# Binder variants against a ribosomal-protein-alanine N-acetyltransferase

The target is ribosomal-protein-alanine N-acetyltransferase from Chitinophaga.

Target sequence: MLTLNFDPYPVLTTERLVLRKLRESDADEVFYLRSNRELMQYIPRPLQKNREDAKTLIQSNLELIQRNEAINWAITVKEEDKLIGMIGLFNVEAENLRCEVGYLLHHNWHGKGIMAEALAAVLDYGFRVLKLHSVAALIDPANIASARLLEKNNFTKDAYFKENLFYEGRFMDTIIYSLLTPFR

Starting minibinder: MTAEEIREKERQLRYIYEKAEPNFKAFLRVSRQYEFGLTEEKARAEYNRQKNEAIEELIRELES

A model of the two together, with the target as the first chain:
Amino acid sequence: MLTLNFDPYPVLTTERLVLRKLRESDADEVFYLRSNRELMQYIPRPLQKNREDAKTLIQSNLELIQRNEAINWAITVKEEDKLIGMIGLFNVEAENLRCEVGYLLHHNWHGKGIMAEALAAVLDYGFRVLKLHSVAALIDPANIASARLLEKNNFTKDAYFKENLFYEGRFMDTIIYSLLTPFR
Amino acid sequence: MTAEEIREKERQLRYIYEKAEPNFKAFLRVSRQYEFGLTEEKARAEYNRQKNEAIEELIRELES
């Protein structure tokens, strides 16, 4: 059975990035990401309508972290404390030593390897520190950018579900990508 | 509307009713990848709202 403990909060540092705890002062940046139709196009969540929706999301995330149920990081570039994206681990299956990863990045930072760098750090933490056996990501097949990111980080496509998701009048497929721990 | 188009819309209606629960579970799982605190109650209300809107649209199309 997996036992999670996020106290003290696991700040992760990479070559260019600091993955830190979300703060209420991130609300404007979170709102931008979650209200942007292009960024949210493959995510079956309603677009946020105002800054208060972002504050509620941040507070909800902080409560889950405090309860050791899930963790989300603000992605920042070193020496600039501005949130440019988010990455997190959730849908924890404690009995199966696995969870899922989700992420979002501001378009100004696409094509620079930022999310790949963040994902590598989160996976190292998940496998080495949390002792996860596997991590999964569920994506829309049309999300080619996400598929490429996952494949570059050694995920494999383990399942394809036809029309398993109905959202906004469309039947959508789901690809499940998985990565097993390198620590056997 | 062609007979083929009618059959496809009727297939979609049957699918929505027959797969409502597994489709909801897929919706919840993917939603939680991006909204950690999403409760099942809130997710089900959201899912049912958009599902019912889609059903109403299909019925309108079949009745026209």

All structures and effects described here are computed rather than measured, with each outcome resting on how a predicted interface is rated.

## The second helix and the target's 160s strands

Round 1 makes Y47->F and A54->K in the binder's second helix. Y47 only grazes target F166, while A54 rests against it. The pair is predicted to improve binding and becomes the template, the best design so far, on which further changes are made. F47 now packs against F166, and K54 keeps that contact while hydrogen bonding to the backbone of target G169. Closer ring packing or lysine's longer reach could be responsible.

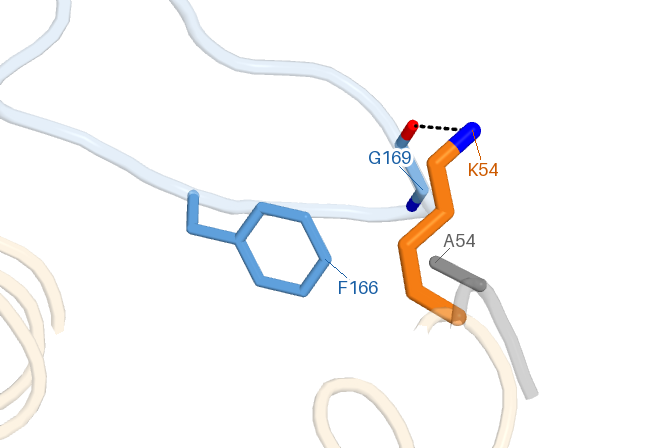
A54->K beside target F166 and G169, with the old side chain gray, the new one orange and target residues blue. The close-ups each come from a single predicted structure, whose polar contacts are dashed; the description keeps to bonds found in a majority of the models.

## The end of the first helix

Round 2 tries R29->K and S31->N. Binder R29 forms a salt bridge with target E100 and lies against L138, while binder S31 hydrogen bonds to target R45 and the backbone of P44. Predicted binding is much weaker. The variant cannot be placed reliably on the target, so no contacts explain why two seemingly mild changes cost so much.

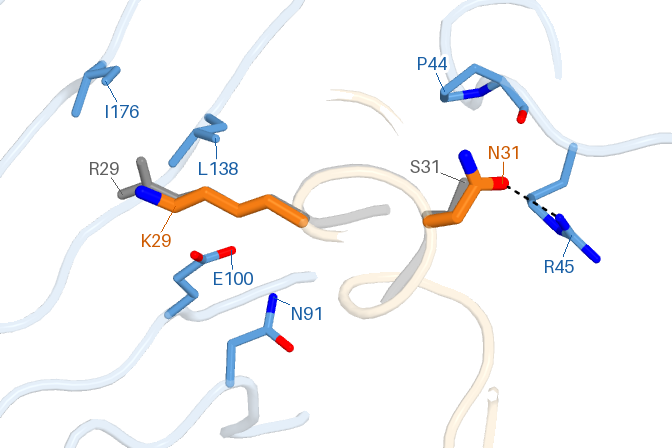
R29->K and S31->N with target P44, R45, E100 and L138.

Round 3 combines V30->H and Y34->G. V30 touches target P44 and L138, and Y34 lies against target I43 and G102. This variant is expected to be a far weaker binder, and its position is uncertain. Histidine may be too polar or bulky for the valine's site, while glycine removes a ring and tends to loosen helices.

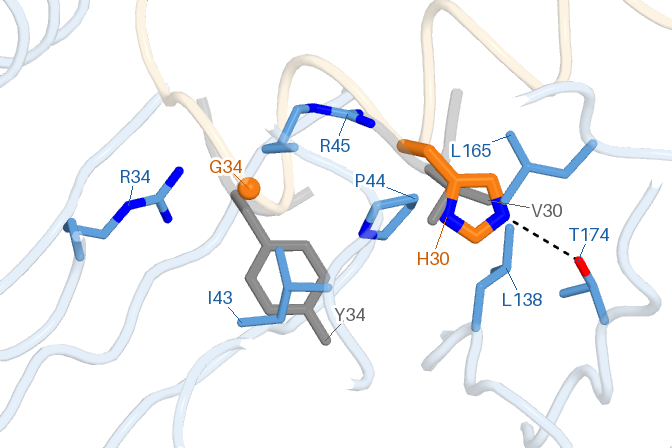
Y34->G and V30->H with target R34, I43, P44 and L138.

In round 4, R32->T changes a residue that just brushes target F90 and N91, and E46->Y changes a second-helix residue that pairs with target R45. Together they are predicted to impair binding severely. No dependable complex emerges, but tyrosine cannot replace the glutamate's salt bridge, which is one plausible cause.

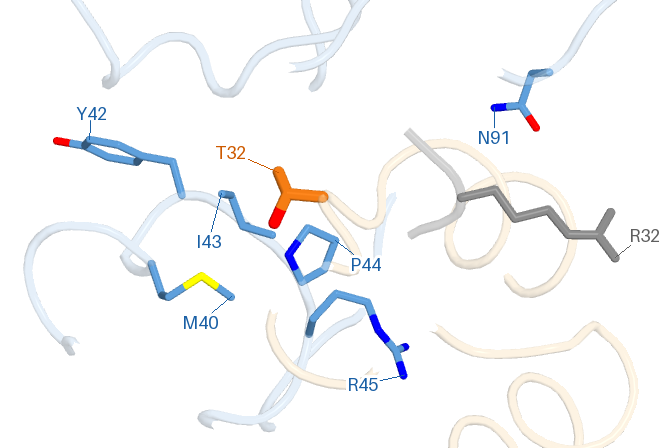
R32->T, laid onto the earlier design's pose, near target I43, P44, R45 and N91.

Round 5 introduces S31->F and Y34->F, where the serine hydrogen bonds to target P44 and R45 and the tyrosine contacts target I43 and G102. Predicted binding is weaker. F34 still meets I43 and also touches R45, but F31 hardly reaches R45. Losing the serine's hydrogen bonds may matter, although the tyrosine's hydroxyl disappears at the same time.

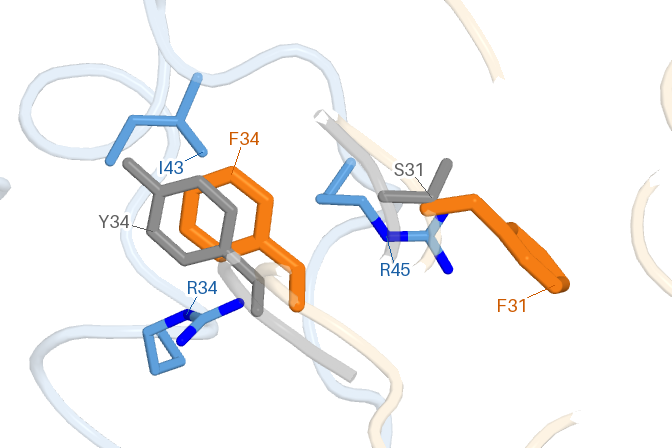
Y34->F and S31->F near target R34, I43 and R45, with the old binder laid onto the new pose.

Round 6 pairs Q33->S with F47->E. Q33 sits against target V101 and G102 and hydrogen bonds to the L138 backbone; F47 rests on target F166. The changes are predicted to diminish binding greatly, leaving no trustworthy docked arrangement. Serine may be too short to reach the backbone, and a charged glutamate is probably a poor partner for the F166 ring.

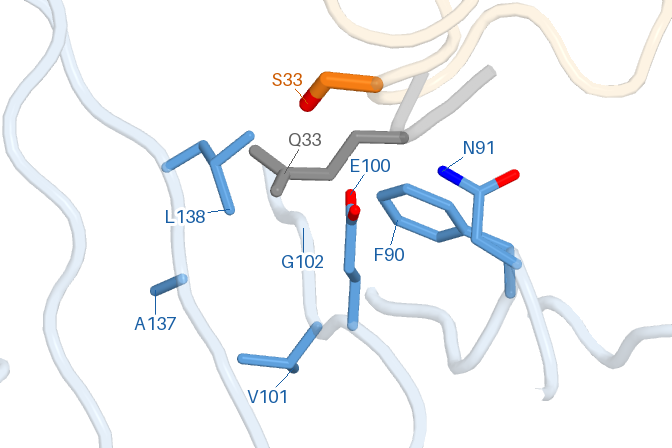
Q33->S among target F90, V101, G102 and L138.

## The binder's loop and the contacts around target F171

Round 7, still on the round 1 template, makes I16->L and F36->P. I16 touches target F171, and F36, in the loop between the helices, touches target N61, L64, A70 and F90. The pair is predicted to boost binding greatly and becomes the new template.

L16 reaches both target F166 and F171, while P36 keeps the old contacts except A70. Binder N23 gains hydrogen bonds to the target backbone at E163 and N164, as binder R11 and Y15 let go of E163. Leucine may fit the two rings better, and proline may stiffen the loop, but their contributions cannot be separated.

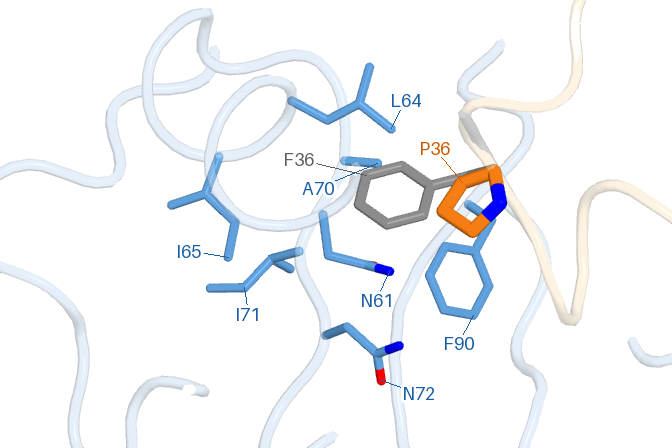
F36->P with target N61, L64, A70 and F90.

Round 8 tests Y15->H and L16->I. Both old residues touch target F171, and L16 also meets F166. The variant is expected to be a weaker binder. H15 adds a hydrogen bond to the backbone of target E163, but I16 loses F166 and binder N23 loses its hydrogen bonds to the target. This largely reverses the previous round's contact shifts in this patch, suggesting that leucine suits position 16.

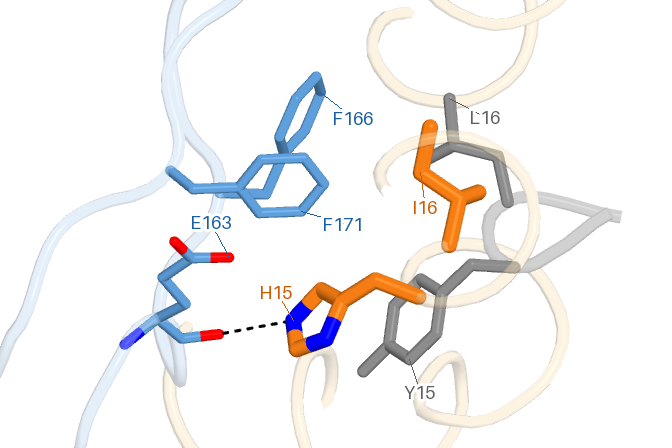
Y15->H and L16->I with target E163, F166 and F171.

## Around target E100 and R45

Round 9 brings R29->W and F47->W. R29 contacts target E100 and L138, and F47 contacts target F166. Predicted binding is far weaker. W29 hydrogen bonds to E100 and spreads onto target F161 and I176, whereas W47 scarcely meets F166. The large rings may disturb the seating of the helices, so added local contacts need not mean a better interface.

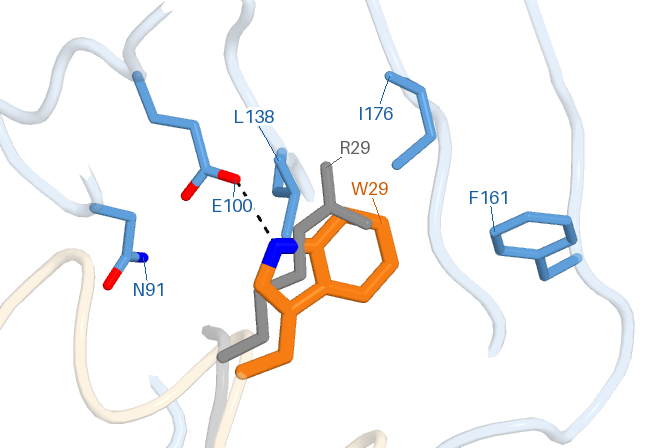
R29->W with target E100, L138, F161 and I176.

Round 10 makes S31->E and L38->K. Both old residues lie against target R45, and S31 also hydrogen bonds to it and to P44. These changes are predicted to impair binding sharply. Neither new side chain holds a lasting contact with the target. Glutamate might seem a natural partner for R45, but position 31 may have room only for something small, and R45 may repel the lysine.

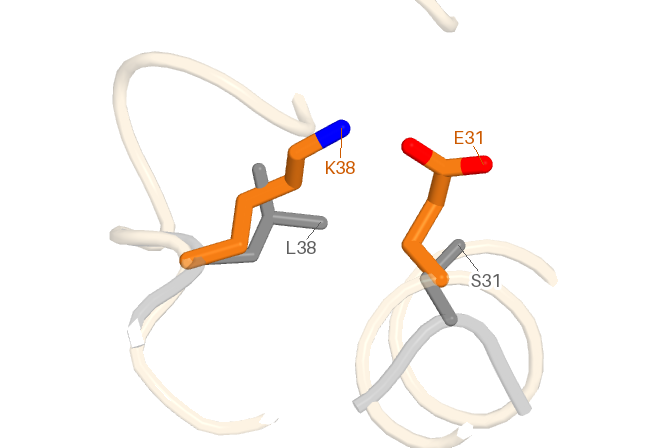
S31->E and L38->K, with the old binder laid onto the new pose.

Round 11 combines R29->H, at the contact with target E100 and L138, and P36->I, at the contact with target N61, L64 and F90. The result is expected to be a much weaker binder. H29 hydrogen bonds to E100 but leaves L138, while I36 touches the same residues as proline. The cost could come from lost L138 packing or from a more flexible loop.

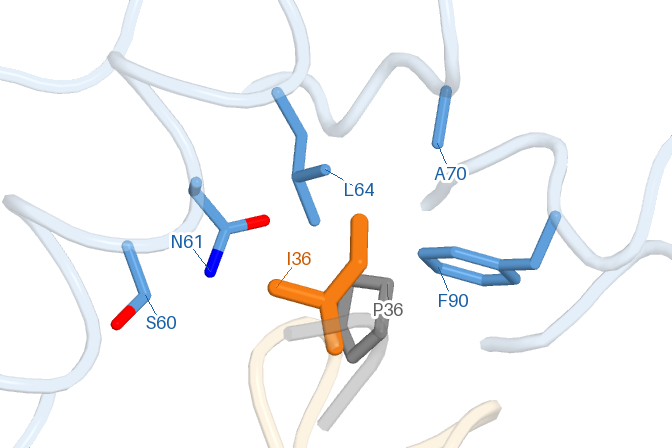
P36->I with target N61, L64 and F90.

In round 12 the changes are Y34->W and E35->K. Binder Y34 touches target I43 and hydrogen bonds through its backbone to target R34; binder E35 touches target L57 and forms a salt bridge with R45. Predicted binding is much weaker, and the binder has no well-defined placement. Reversing the charge beside R45 is a likely problem, and tryptophan's bulk may add to it.

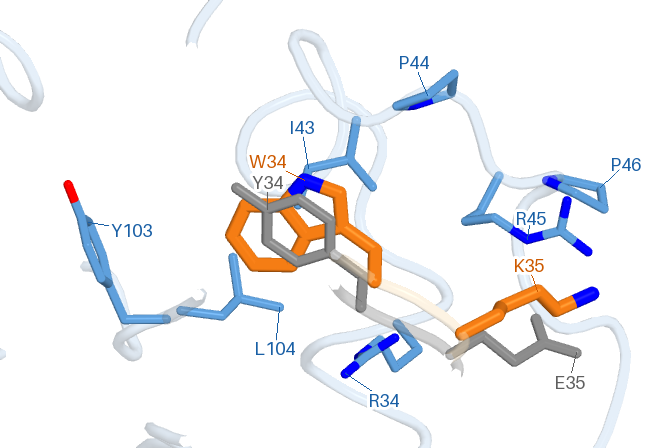
Y34->W and E35->K, laid onto the earlier design's pose, near target R34, I43 and R45.

## The first helix along target E163 to L165

Round 13 makes Y15->K and N23->L on the round 7 template. Both old residues touch target F171, and N23 hydrogen bonds to the target backbone at E163 and N164. The pair is predicted to improve binding, and both changes join the template.

K15 keeps F171 and adds a salt bridge to E163 and a hydrogen bond to its backbone. L23 trades hydrogen bonds for packing along target N164, L165 and F171, and binder R11 pairs with E163 again. Lysine plausibly suits this mixed surface because its carbon chain can lie on a ring while its tip meets an acid, though leucine's nonpolar packing could matter as much.

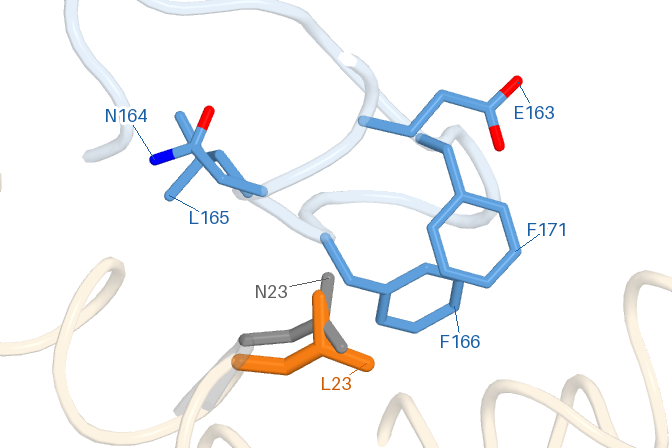
N23->L with target E163, N164, L165 and F171.

## Charged and aromatic contacts across the interface

Round 14 tries R29->E and E35->D. R29 pairs with target E100 while sitting near the like-charged target R98, and E35 pairs with target R45. Predicted binding is essentially unchanged, so the template stays. E29 retains packing against target E100 and L138 despite the neighboring negative charge, and D35 forms salt bridges with both target R34 and R45. The salt bridge at position 29 may be dispensable, or the aspartate may offset its loss.

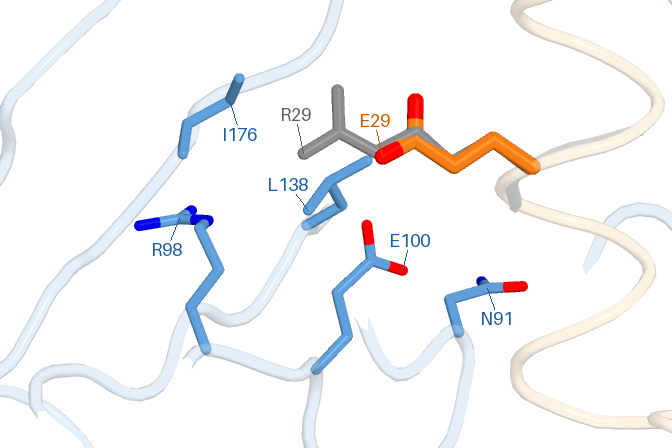
R29->E with target N91, R98, E100 and L138.

Round 15 pairs E35->V with F47->L, replacing the glutamate that meets target R45 and L57 and the ring that meets target F166. This is predicted to diminish binding greatly. The bound arrangement is too uncertain to read, but losing the acid, the aromatic packing or both would be a reasonable explanation.

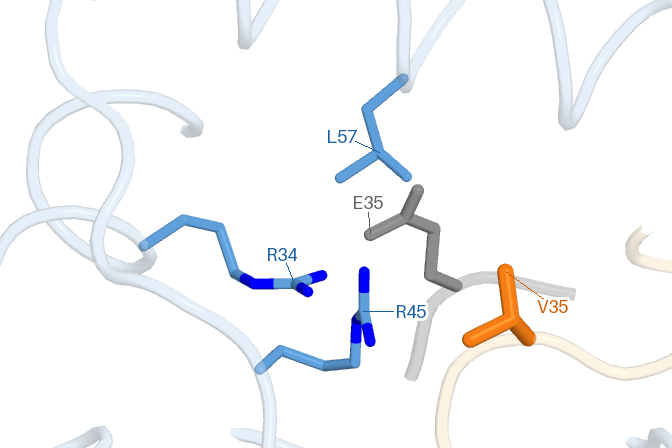
E35->V, laid onto the earlier design's pose, with target R34, R45 and L57.

Round 16 introduces L16->V and Q33->F. L16 spans target F166 and F171, and Q33 hydrogen bonds to the backbone of target L138. The variant is expected to be a far weaker binder. V16 reaches only F171. F33 lies against target F90, V101 and G102 but lacks the hydrogen bond, and binder V30 loses L138. The new ring packing apparently does not repay these losses.

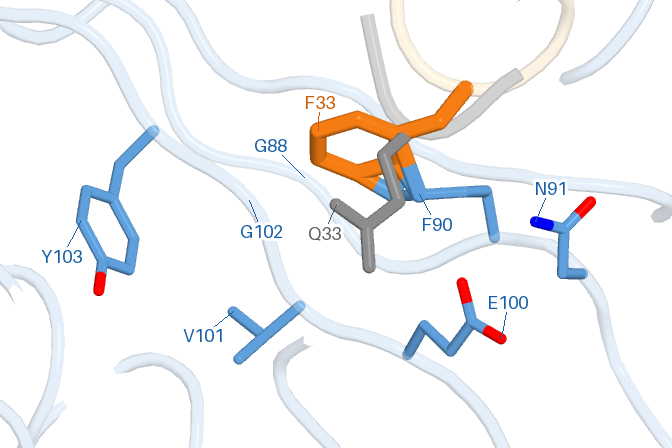
Q33->F among target F90, V101, G102 and Y103.

Round 17 makes K15->T and E35->L, at residues that form salt bridges with target E163 and R45 respectively. The changes are predicted to impair binding heavily. T15 retains only target F171, and L35 makes just glancing contact with R45. The loss of both charge pairs probably contributes, in unknown proportions.

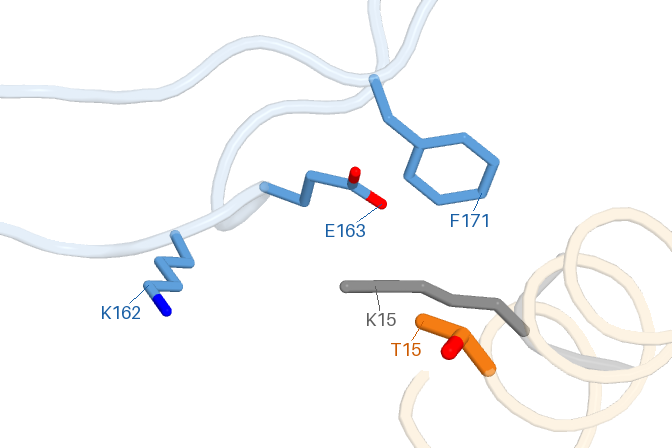
K15->T with target K162, E163 and F171.

Round 18 tests R32->Y and L38->H. R32 lightly touches target F90 and N91, and L38 rests against target R45. Predicted binding is weaker. The binder shifts on the target, with Y32 meeting target P46 and H38 finding no stable partner. Binder R29 loses contacts with target N91 and E100, and binder V30 leaves target L138, so the new contact may come at the expense of the central fit.

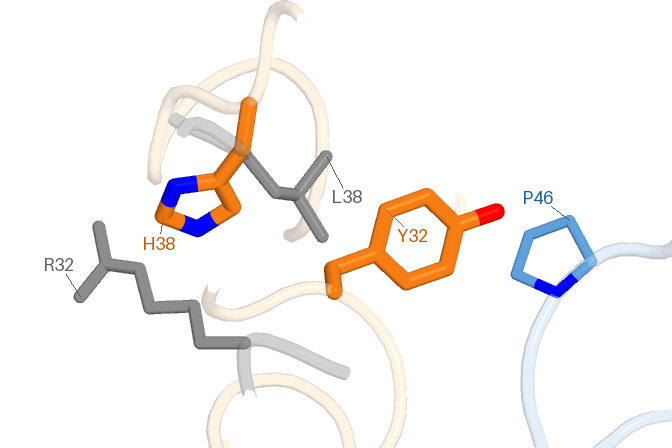
R32->Y and L38->H with target P46, the old binder laid onto the new pose.

## The interface as a whole

The best design of the series is the round 13 template, carrying Y15->K, I16->L, N23->L, F36->P, Y47->F and A54->K. Its interface is modelled with confidence, and it is expected to be a much stronger binder than the starting design.

Final sequence: MTAEEIREKERQLRKLYEKAEPLFKAFLRVSRQYEPGLTEEKARAEFNRQKNEKIEELIRELES

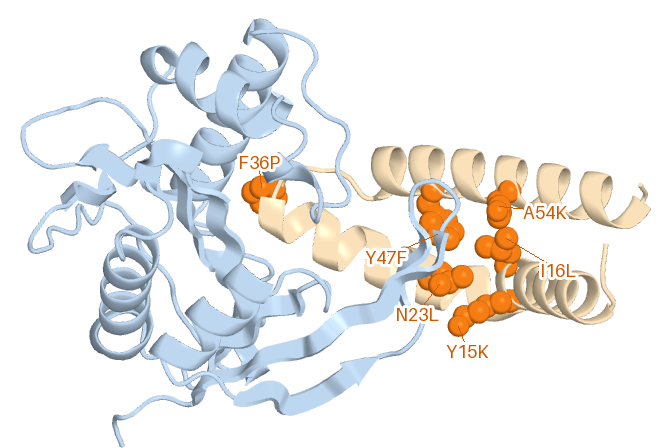
The whole final complex, with the target pale blue, the binder pale orange and side chains that differ from the start as orange spheres.

Along the target's E163 to F171 stretch, the predictions favor nonpolar packing bordered by polar contacts. Binder leucines at 16 and 23 and phenylalanine at 47 cover target L165, F166 and F171. Positive side chains at binder 11 and 15 meet target E163, and lysine at binder 54 reaches the backbone of target G169.

Around target R45, they favor acids at binder 35 and 46, a small serine at 31 and leucine at 38. Nearby, the preferred binder keeps V30 against target P44 and L138, Q33 bonded to the L138 backbone, Y34 against target I43, and P36 against target L64 and F90. Binder position 29 carries arginine, although glutamate is tolerated there alongside D35.

The predictions argue against removing the acid at binder 35, enlarging 31, placing positive charge beside target R45, using isoleucine or valine at binder 16, or adding large rings simply to gain contact. Since every round makes two changes, these preferences are firmer for the combinations than for any single residue.